Minibinder replacements against a bacterial cyclic nucleotide-binding domain-containing protein

Target, a cyclic nucleotide-binding domain-containing protein: MPQPLSRVRSSATIILGNAGDRSLARHPELAVLAIEAIASWSNVESFMLNLFIQLMGGNDSMAASVYLALEAQSAKNAAIKTAAEIALKGREQELRVLYAILSIIKTNEKERNKLAHWTWGDSPDIPDALLLVNPRTVIHELDRSDIYVYRAPDFQTLIHANDRLCGYGLKFNFVLRDHVANRDDRLLAELSSEPEIQQRLAQQKQSGESDP

Starting binder: MLREEFDEVKRSLDSDDDDEIIDRLLKFIEKLKKNLDKLKSPPHYFFYRYFLEYLEYKLKTAKKTGPDNPREVLIEVLELLELFLRELQRYRRR

This is the structural model for those sequences.
């Protein structure tokens, strides 16, 4: 988990060189991991597309075309949710697990959006790291508690989080297909036992309010 | 033929070394990748390709790093491949 700069080295020199820039170029091995972490999100997008197609049924190419016409991630999530509420009517356990997966998707997307949209920097005082700076911080005052230090394990954690999420999606795809086979929901039970899924299921029961 | 090969790997769980079973599964997955061109549903191609590559990653990780329980990884991968083979039968005419 990346730590705020204020906790790593509060007095570090900060270099914010993104205009044709040298922060990523000065750290080519970390830059590759950062790109791999961003690229790992495309695997999540692929399973989301397939999930929508499965939920819609019928013409796969038409469902895919409709889904891919949606530009905003929130619209894609809403489309999957709405399709699932119809397709999984009477299958409440499966629907609750799908809501948990959609919640994890939102969390992982926020992390990818930081890598894609925030400002990259580095510091000579922390030579094994890249910095990610919240653009809001640059507007008013540079707040070192809103600058995050990314080392190789931090990027690997993001890649692994997306791999786990895709694993949930793969298993859920077969949950949808196996309901016809009446296989006693073994894969659903496995998904429900995952700590990350259980945490989301518990949050749903608490009232559904999102974290501040 | 693919089904018969898969069933033979499943039977080897009781008698062979876990690393040897992993190597057999990796070879089997390569054969499945070569058969993906026969799928008649193009929107599913990237998902199925990613699925097989994800299973390869799990097997290679179990072999190299020695996860806490490589037998559990093997059982999970075998279960998921069973479901995948059923999907292939749905999309193939012969």
């Amino acid at each position: 988990m990346p730590q705020p700069l204020s906790r790593v080295r509060s007095s570090a020199t900060i270099i914010l060189g993104n205009a044709g820039d040298r922060s990523l170029a000065r750290h080519p091995e970390l830059a590759v991991l950062a790109i791999e972490a961003i690229a790992s999100w495309s695997n999540v997008e692929s399973f989301m597309l397939n999930l929508f197609i499965q939920l819609m049924g019928g013409n796969d190419s038409m469902a895919a075309s409709v889904y891919l016409a949606l530009e905003a991630q929130s619209a894609k999530n809403a489309a999957i949710k709405t399709a699932a509420e119809i397709a999984l009517k009477g299958r409440e356990q499966e629907l609750r697990v799908l809501y948990a997966i959609l919640s994890i998707i939102k969390t992982n997307e926020k992390e990818r959006n930081k890598l894609a949209h925030w400002t990259w920097g580095d510091s000579p005082d922390i030579p094994d790291a890249l910095l990610l700076v919240n653009p809001r911080t640059v507007i008013h005052e540079l707040d070192r508690s809103d600058i995050y230090v990314y080392r190789a394990p931090d990027f690997q954690t993001l890649i692994h989080a997306n791999d786990r999420l895709c694993g949930y999606g793969l298993k859920f795809n077969f949950v949808l297909r196996d309901h016809v086979a009446n296989r006693d929901d073994r894969l659903l039970a496995e998904l429900s036992s995952e700590p990350e899924i259980q945490q989301r299921l518990a949050q749903q029961k608490q009232s559904g309010e999102s974290d501040p | 033929m693919l089904r018969e090969e898969f069933d033979e790997v499943k039977r080897s769980l009781d008698s062979d070394d876990d690393d040897e079973i992993i190597d057999r599964l990796l070879k089997f997955i390569e054969k499945l990748k070569k058969n993906l061109d026969k799928l008649k549903s193009p929107p599913h191609y990237f998902f199925y390709r990613y699925f097989l590559e994800y299973l390869e990653y799990k097997l290679k990780t179990a072999k190299k790093t020695g996860p806490d329980n490589p037998r559990e990884v093997l059982i999970e991968v075998l279960e998921l491949l069973e479901l995948f083979l059923r999907e292939l039968q749905r999309y193939r005419r012969r």

All structures and binding effects described here were computed, and none was measured.

1. The first candidate carried p.His44Asp + p.Glu79Ser, in a binder loop and in helix 4. The starting binder could not be placed reliably on the target, so neither old residue had assignable contacts. The pair was predicted to be harmless but no help. Placement stayed uncertain, and the starting binder remained the parent, the best design so far.

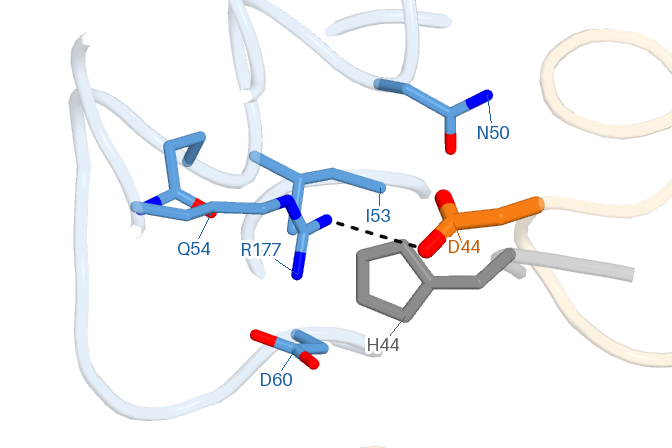
The p.His44Asp site near target Asn50, Gln54, Asp60 and Arg177, with the old side chain gray, the new one orange and target residues blue. These views use one predicted model apiece and draw its polar contacts as dashes; only those that persist from model to model count as bonds in the text.

2. Next came p.Phe51Val + p.Tyr57Arg, both in binder helix 3 and again without known contacts. This candidate was predicted to bind better and became the parent. It had a defined pose, with Val51 against target Leu170 and Arg57 lacking a consistent partner. Removing aromatic bulk may have let the helix settle, though neither replacement was tested alone.

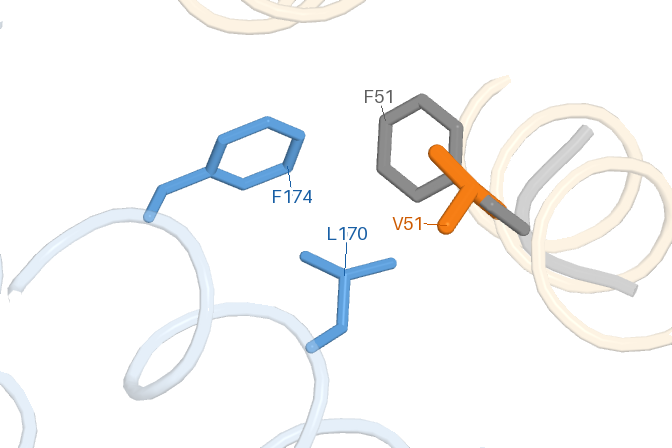
The p.Phe51Val site with target Leu170 and Phe174.

3. The replacement p.Glu76Ser removed a helix 4 glutamate that formed a salt bridge with target Lys171 but also lay near the like-charged target Glu190. It was expected to hurt and was dropped. Serine made no lasting contact, which suggested that in this pose the bridge was worth more than the repulsion cost.

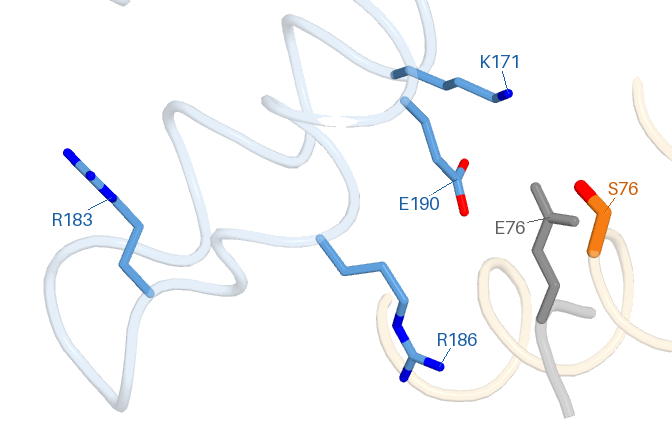
The p.Glu76Ser site with target Lys171, Arg186 and Glu190.

4. In p.Phe47Tyr + p.Val51Tyr, two helix 3 residues changed. Binder Phe47 had rested against target Ser46, Phe47, Asn50, Leu170 and Asn173, and Val51 against Leu170. The result was a poorer predicted binder, so the parent stayed. The defined pose disappeared. Either an extra hydroxyl at 47 or the return of a large ring at 51 could have disrupted the fit.

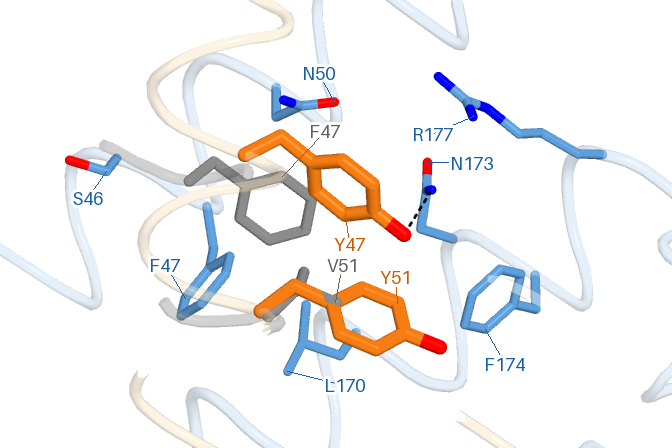
The p.Phe47Tyr + p.Val51Tyr sites with target Phe47, Asn50, Leu170 and Phe174.

5. This candidate combined p.Tyr50Phe + p.Glu79Ser. Tyr50, in helix 3, had leaned on target Asn43 and Cys166, while Glu79 had no steady partner. The pair was predicted to be helpful and was carried forward. The pose shifted, putting Phe50 against target Ser46, Phe47 and Leu170, with Ser79 still unengaged. Binder His44 gained packing on target Arg177, and binder Phe47 reached target Phe174 and made a backbone hydrogen bond to Asn50. A ring without a hydroxyl plausibly suited the largely nonpolar patch, but the credit could not be divided.

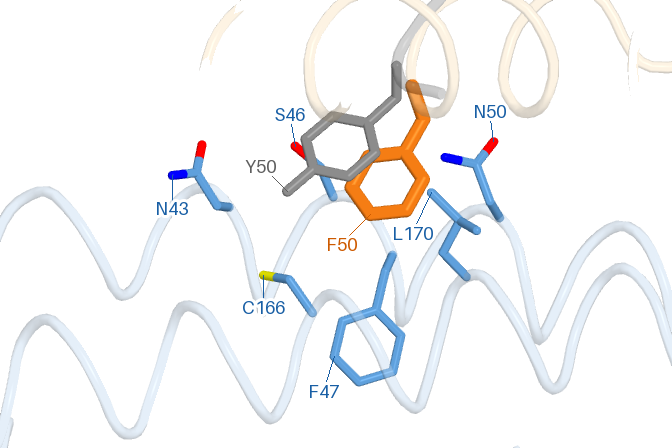
The p.Tyr50Phe site with target Ser46, Phe47 and Leu170, the old binder laid onto the new pose.

6. With p.His44Phe, the change fell on a loop histidine that both hydrogen-bonded to target Arg177 and packed against it. The candidate was predicted to bind worse and was set aside. Phenylalanine kept the packing but could not form the hydrogen bond, and binder Leu80 lost touch with target Phe174. Either loss may have contributed.

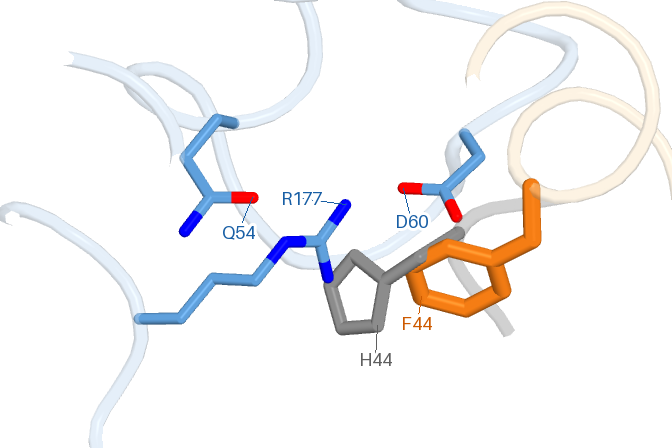
The p.His44Phe site with target Gln54, Asp60 and Arg177.

7. Binder Phe47, which lay against target Asn50, Asn173, Phe174 and Arg177, was changed by p.Phe47Met. This was predicted to be harmful, leaving the parent in place. Methionine preserved the backbone hydrogen bond to Asn50 and most of the packing, but missed Phe174. A flexible chain probably filled this site less well than a flat ring.

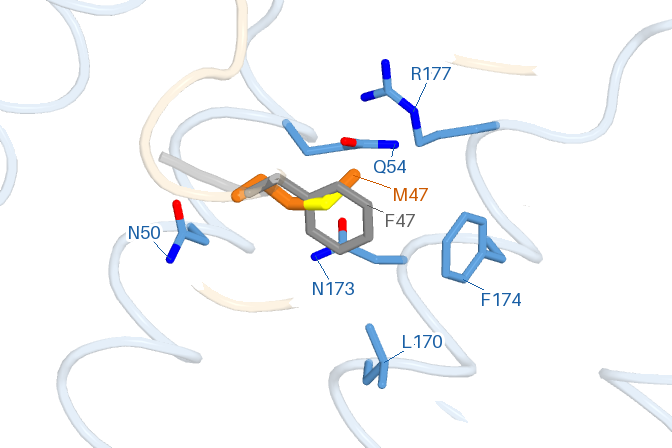
The p.Phe47Met site with target Asn50, Asn173, Phe174 and Arg177.

8. The pair p.Phe47Ser + p.Glu76Tyr altered that same binder ring and the glutamate bridged to target Lys171. It was expected to hurt badly and was discarded. No reliable pose remained. Each position had already proved sensitive alone, so losing both the packing and the charge pair was a plausible cause.

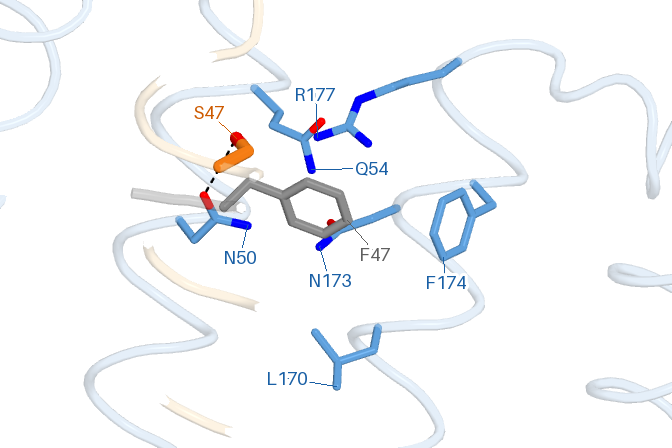
The p.Phe47Ser site with target Asn50, Asn173, Phe174 and Arg177.

9. In p.His44Gln + p.Arg86Trp, the histidine had been bonded to target Arg177, whereas Arg86 in helix 4 had no regular contact. Predicted binding was about the same, and the parent was kept. Gln44 only grazed target Asn50 and Asp60, Trp86 lay on target His179 and Val180, and binder Phe47 lost its backbone hydrogen bond. The new packing may have offset the losses, or the Arg177 bond may have mattered little.

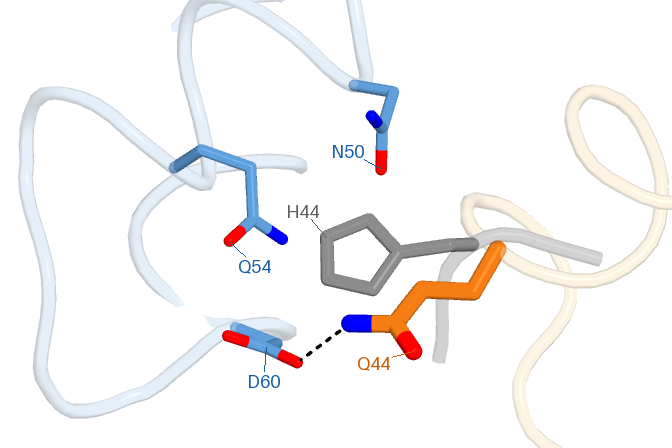
The p.His44Gln site with target Asn50, Gln54 and Asp60, the old binder laid onto the new pose.

10. The replacement p.Leu83Met changed a helix 4 leucine that touched target Phe174 and Leu187. It was predicted to be harmless, without benefit, and was not adopted. Methionine, similarly sized and nonpolar, met the same partners. Binder Glu76 gained packing on target Lys171, while binder His44 lost its packing on Arg177 and binder Phe47 its backbone hydrogen bond.

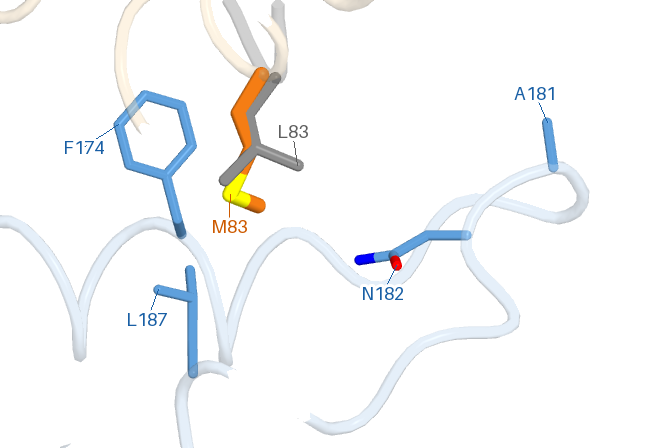
The p.Leu83Met site with target Phe174 and Leu187.

11. Lys58, in binder helix 3, only brushed target Asp163 before p.Lys58Arg. The candidate was a better predicted binder and took over as parent. Arg58 had no persistent target contact, so the contacts did not explain the gain.

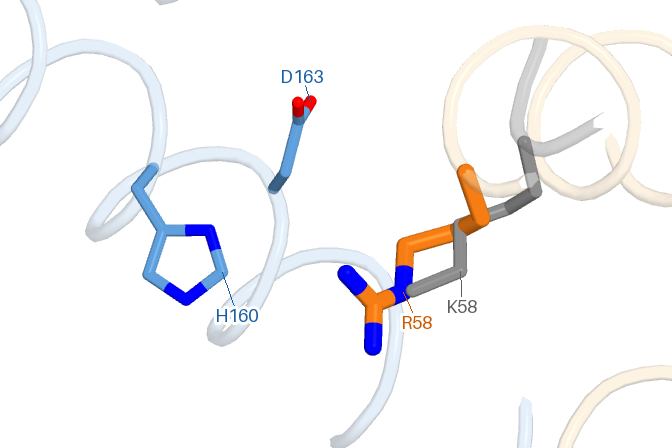
The p.Lys58Arg site with target His160 and Asp163.

12. Near the end of helix 4, p.Arg90Lys replaced an arginine in marginal contact with target Asn182. It was expected neither to help nor to hurt, and the parent stood. Lysine found no steady partner, consistent with a peripheral position where either positive side chain would do.

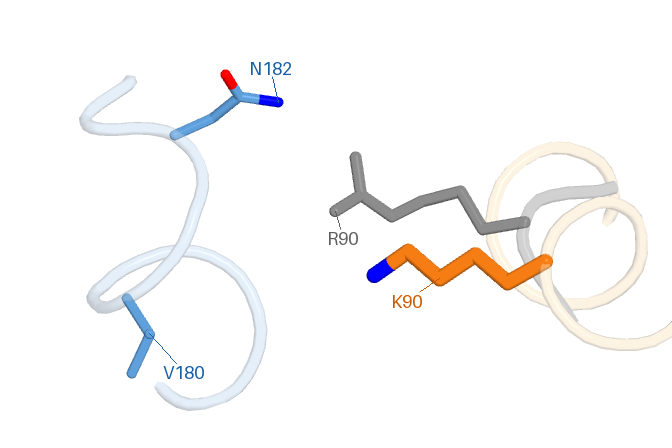
The p.Arg90Lys site with target Val180 and Asn182.

13. Both replacements in p.Tyr54His + p.Thr61Arg lay in helix 3. Tyr54 had covered target Cys166, Gly167 and Leu170, and Thr61 had no stable contact. The candidate was predicted to bind better and became the parent. His54 sat against target Asp163, Cys166 and Leu170, while Arg61 formed a salt bridge with Asp163, hydrogen-bonded to Gln156 and packed on Ile159. Binder Arg58 and Pro67 also reached target Asp163 and Gln156, respectively. These gains apparently outweighed binder Asp68 approaching the like-charged Asp163 and the loss of the Glu76 bridge and of binder Leu80's packing on Leu170. A long positive side chain suited the acidic site, though its share was not isolated.

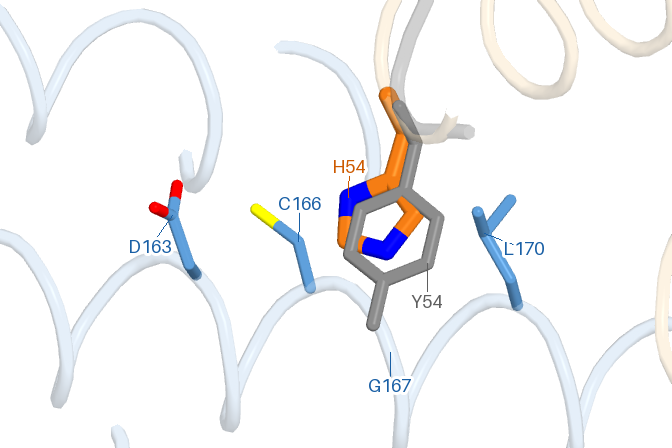
The p.Tyr54His site with target Asp163, Cys166, Gly167 and Leu170.

14. The replacement p.Leu83Ala shortened the leucine that lay against target Phe174 and Leu187. It was expected to help and was kept. Alanine retained only Phe174, and binder Arg57 left target Asn43. However, binder Ser79 now hydrogen-bonded to target Arg186 and Glu190, and binder Glu72 to target His160. The smaller side chain probably let helix 4 sit closer.

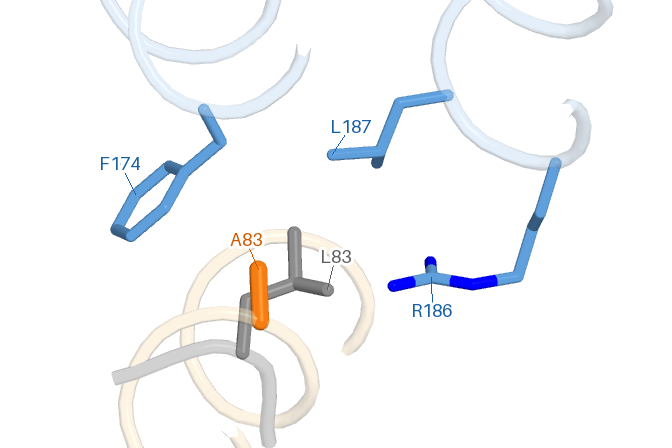
The p.Leu83Ala site with target Phe174, Arg186 and Leu187.

15. With p.Ala83Phe, a ring replaced the methyl group touching target Phe174. This was a far poorer predicted binder and was rejected. Phe83 reached target Phe174, Asp184 and Leu187, but binder Arg61 lost its hold on Gln156 and Ile159, and binder Pro67 left Gln156. The bulk may have acted as a wedge, loosening the far end of the interface.

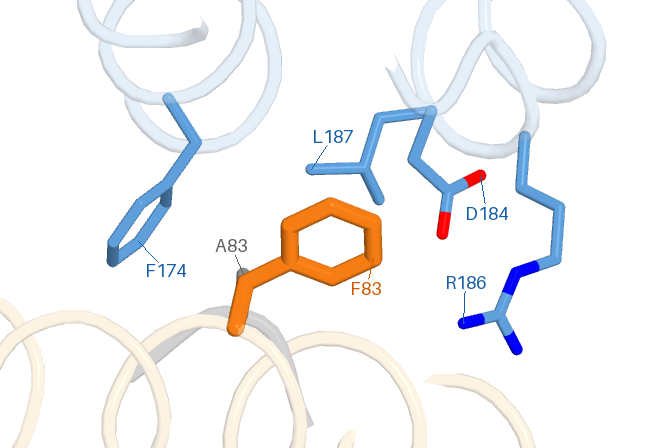
The p.Ala83Phe site with target Phe174, Asp184 and Leu187.

The best design was candidate 14, which had a confidently modelled interface and was predicted to bind far better than the start. It carried p.Tyr50Phe + p.Phe51Val + p.Tyr54His + p.Tyr57Arg + p.Lys58Arg + p.Thr61Arg + p.Glu79Ser + p.Leu83Ala.

Final binder: MLREEFDEVKRSLDSDDDDEIIDRLLKFIEKLKKNLDKLKSPPHYFFYRFVLEHLERRLKRAKKTGPDNPREVLIEVLSLLEAFLRELQRYRRR

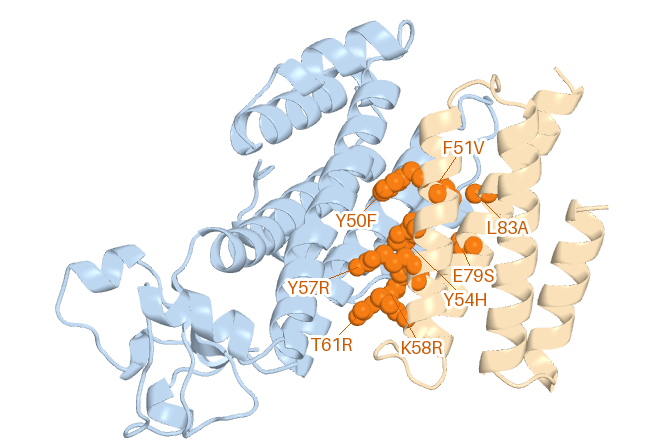
The final complex, with the target pale blue, the binder pale orange and side chains that differ from the start as orange spheres.

Overall, the predictions favored a nonpolar core over target Phe47, Leu170 and Phe174, supplied by binder Phe47, Phe50, Val51 and Leu80. Position 47 did best as phenylalanine and position 83 as a small alanine. The support for Phe50, Val51 and His54 came only from paired replacements.

Around that core, the predictions favored complementary polar groups. In the final model, binder Arg57, Arg58 and Arg61 gathered at target Asp163, with Arg61 also bonding to Gln156. Binder His44, Tyr48 and Glu87 met target Arg177, Glu72 engaged His160 and Arg164, and Ser79 bonded to Arg186 and Glu190. Binder Arg86 and Arg90 paired with target Asp184 and Asp178, although both had seemed replaceable in earlier parents.

The changes to avoid, by these predictions, were giving up phenylalanine at 47, placing it at 44 or 83, and removing Glu76 while it bridged to target Lys171. Large rings at 51 were also suspect, since they appeared only in designs without a reliable pose.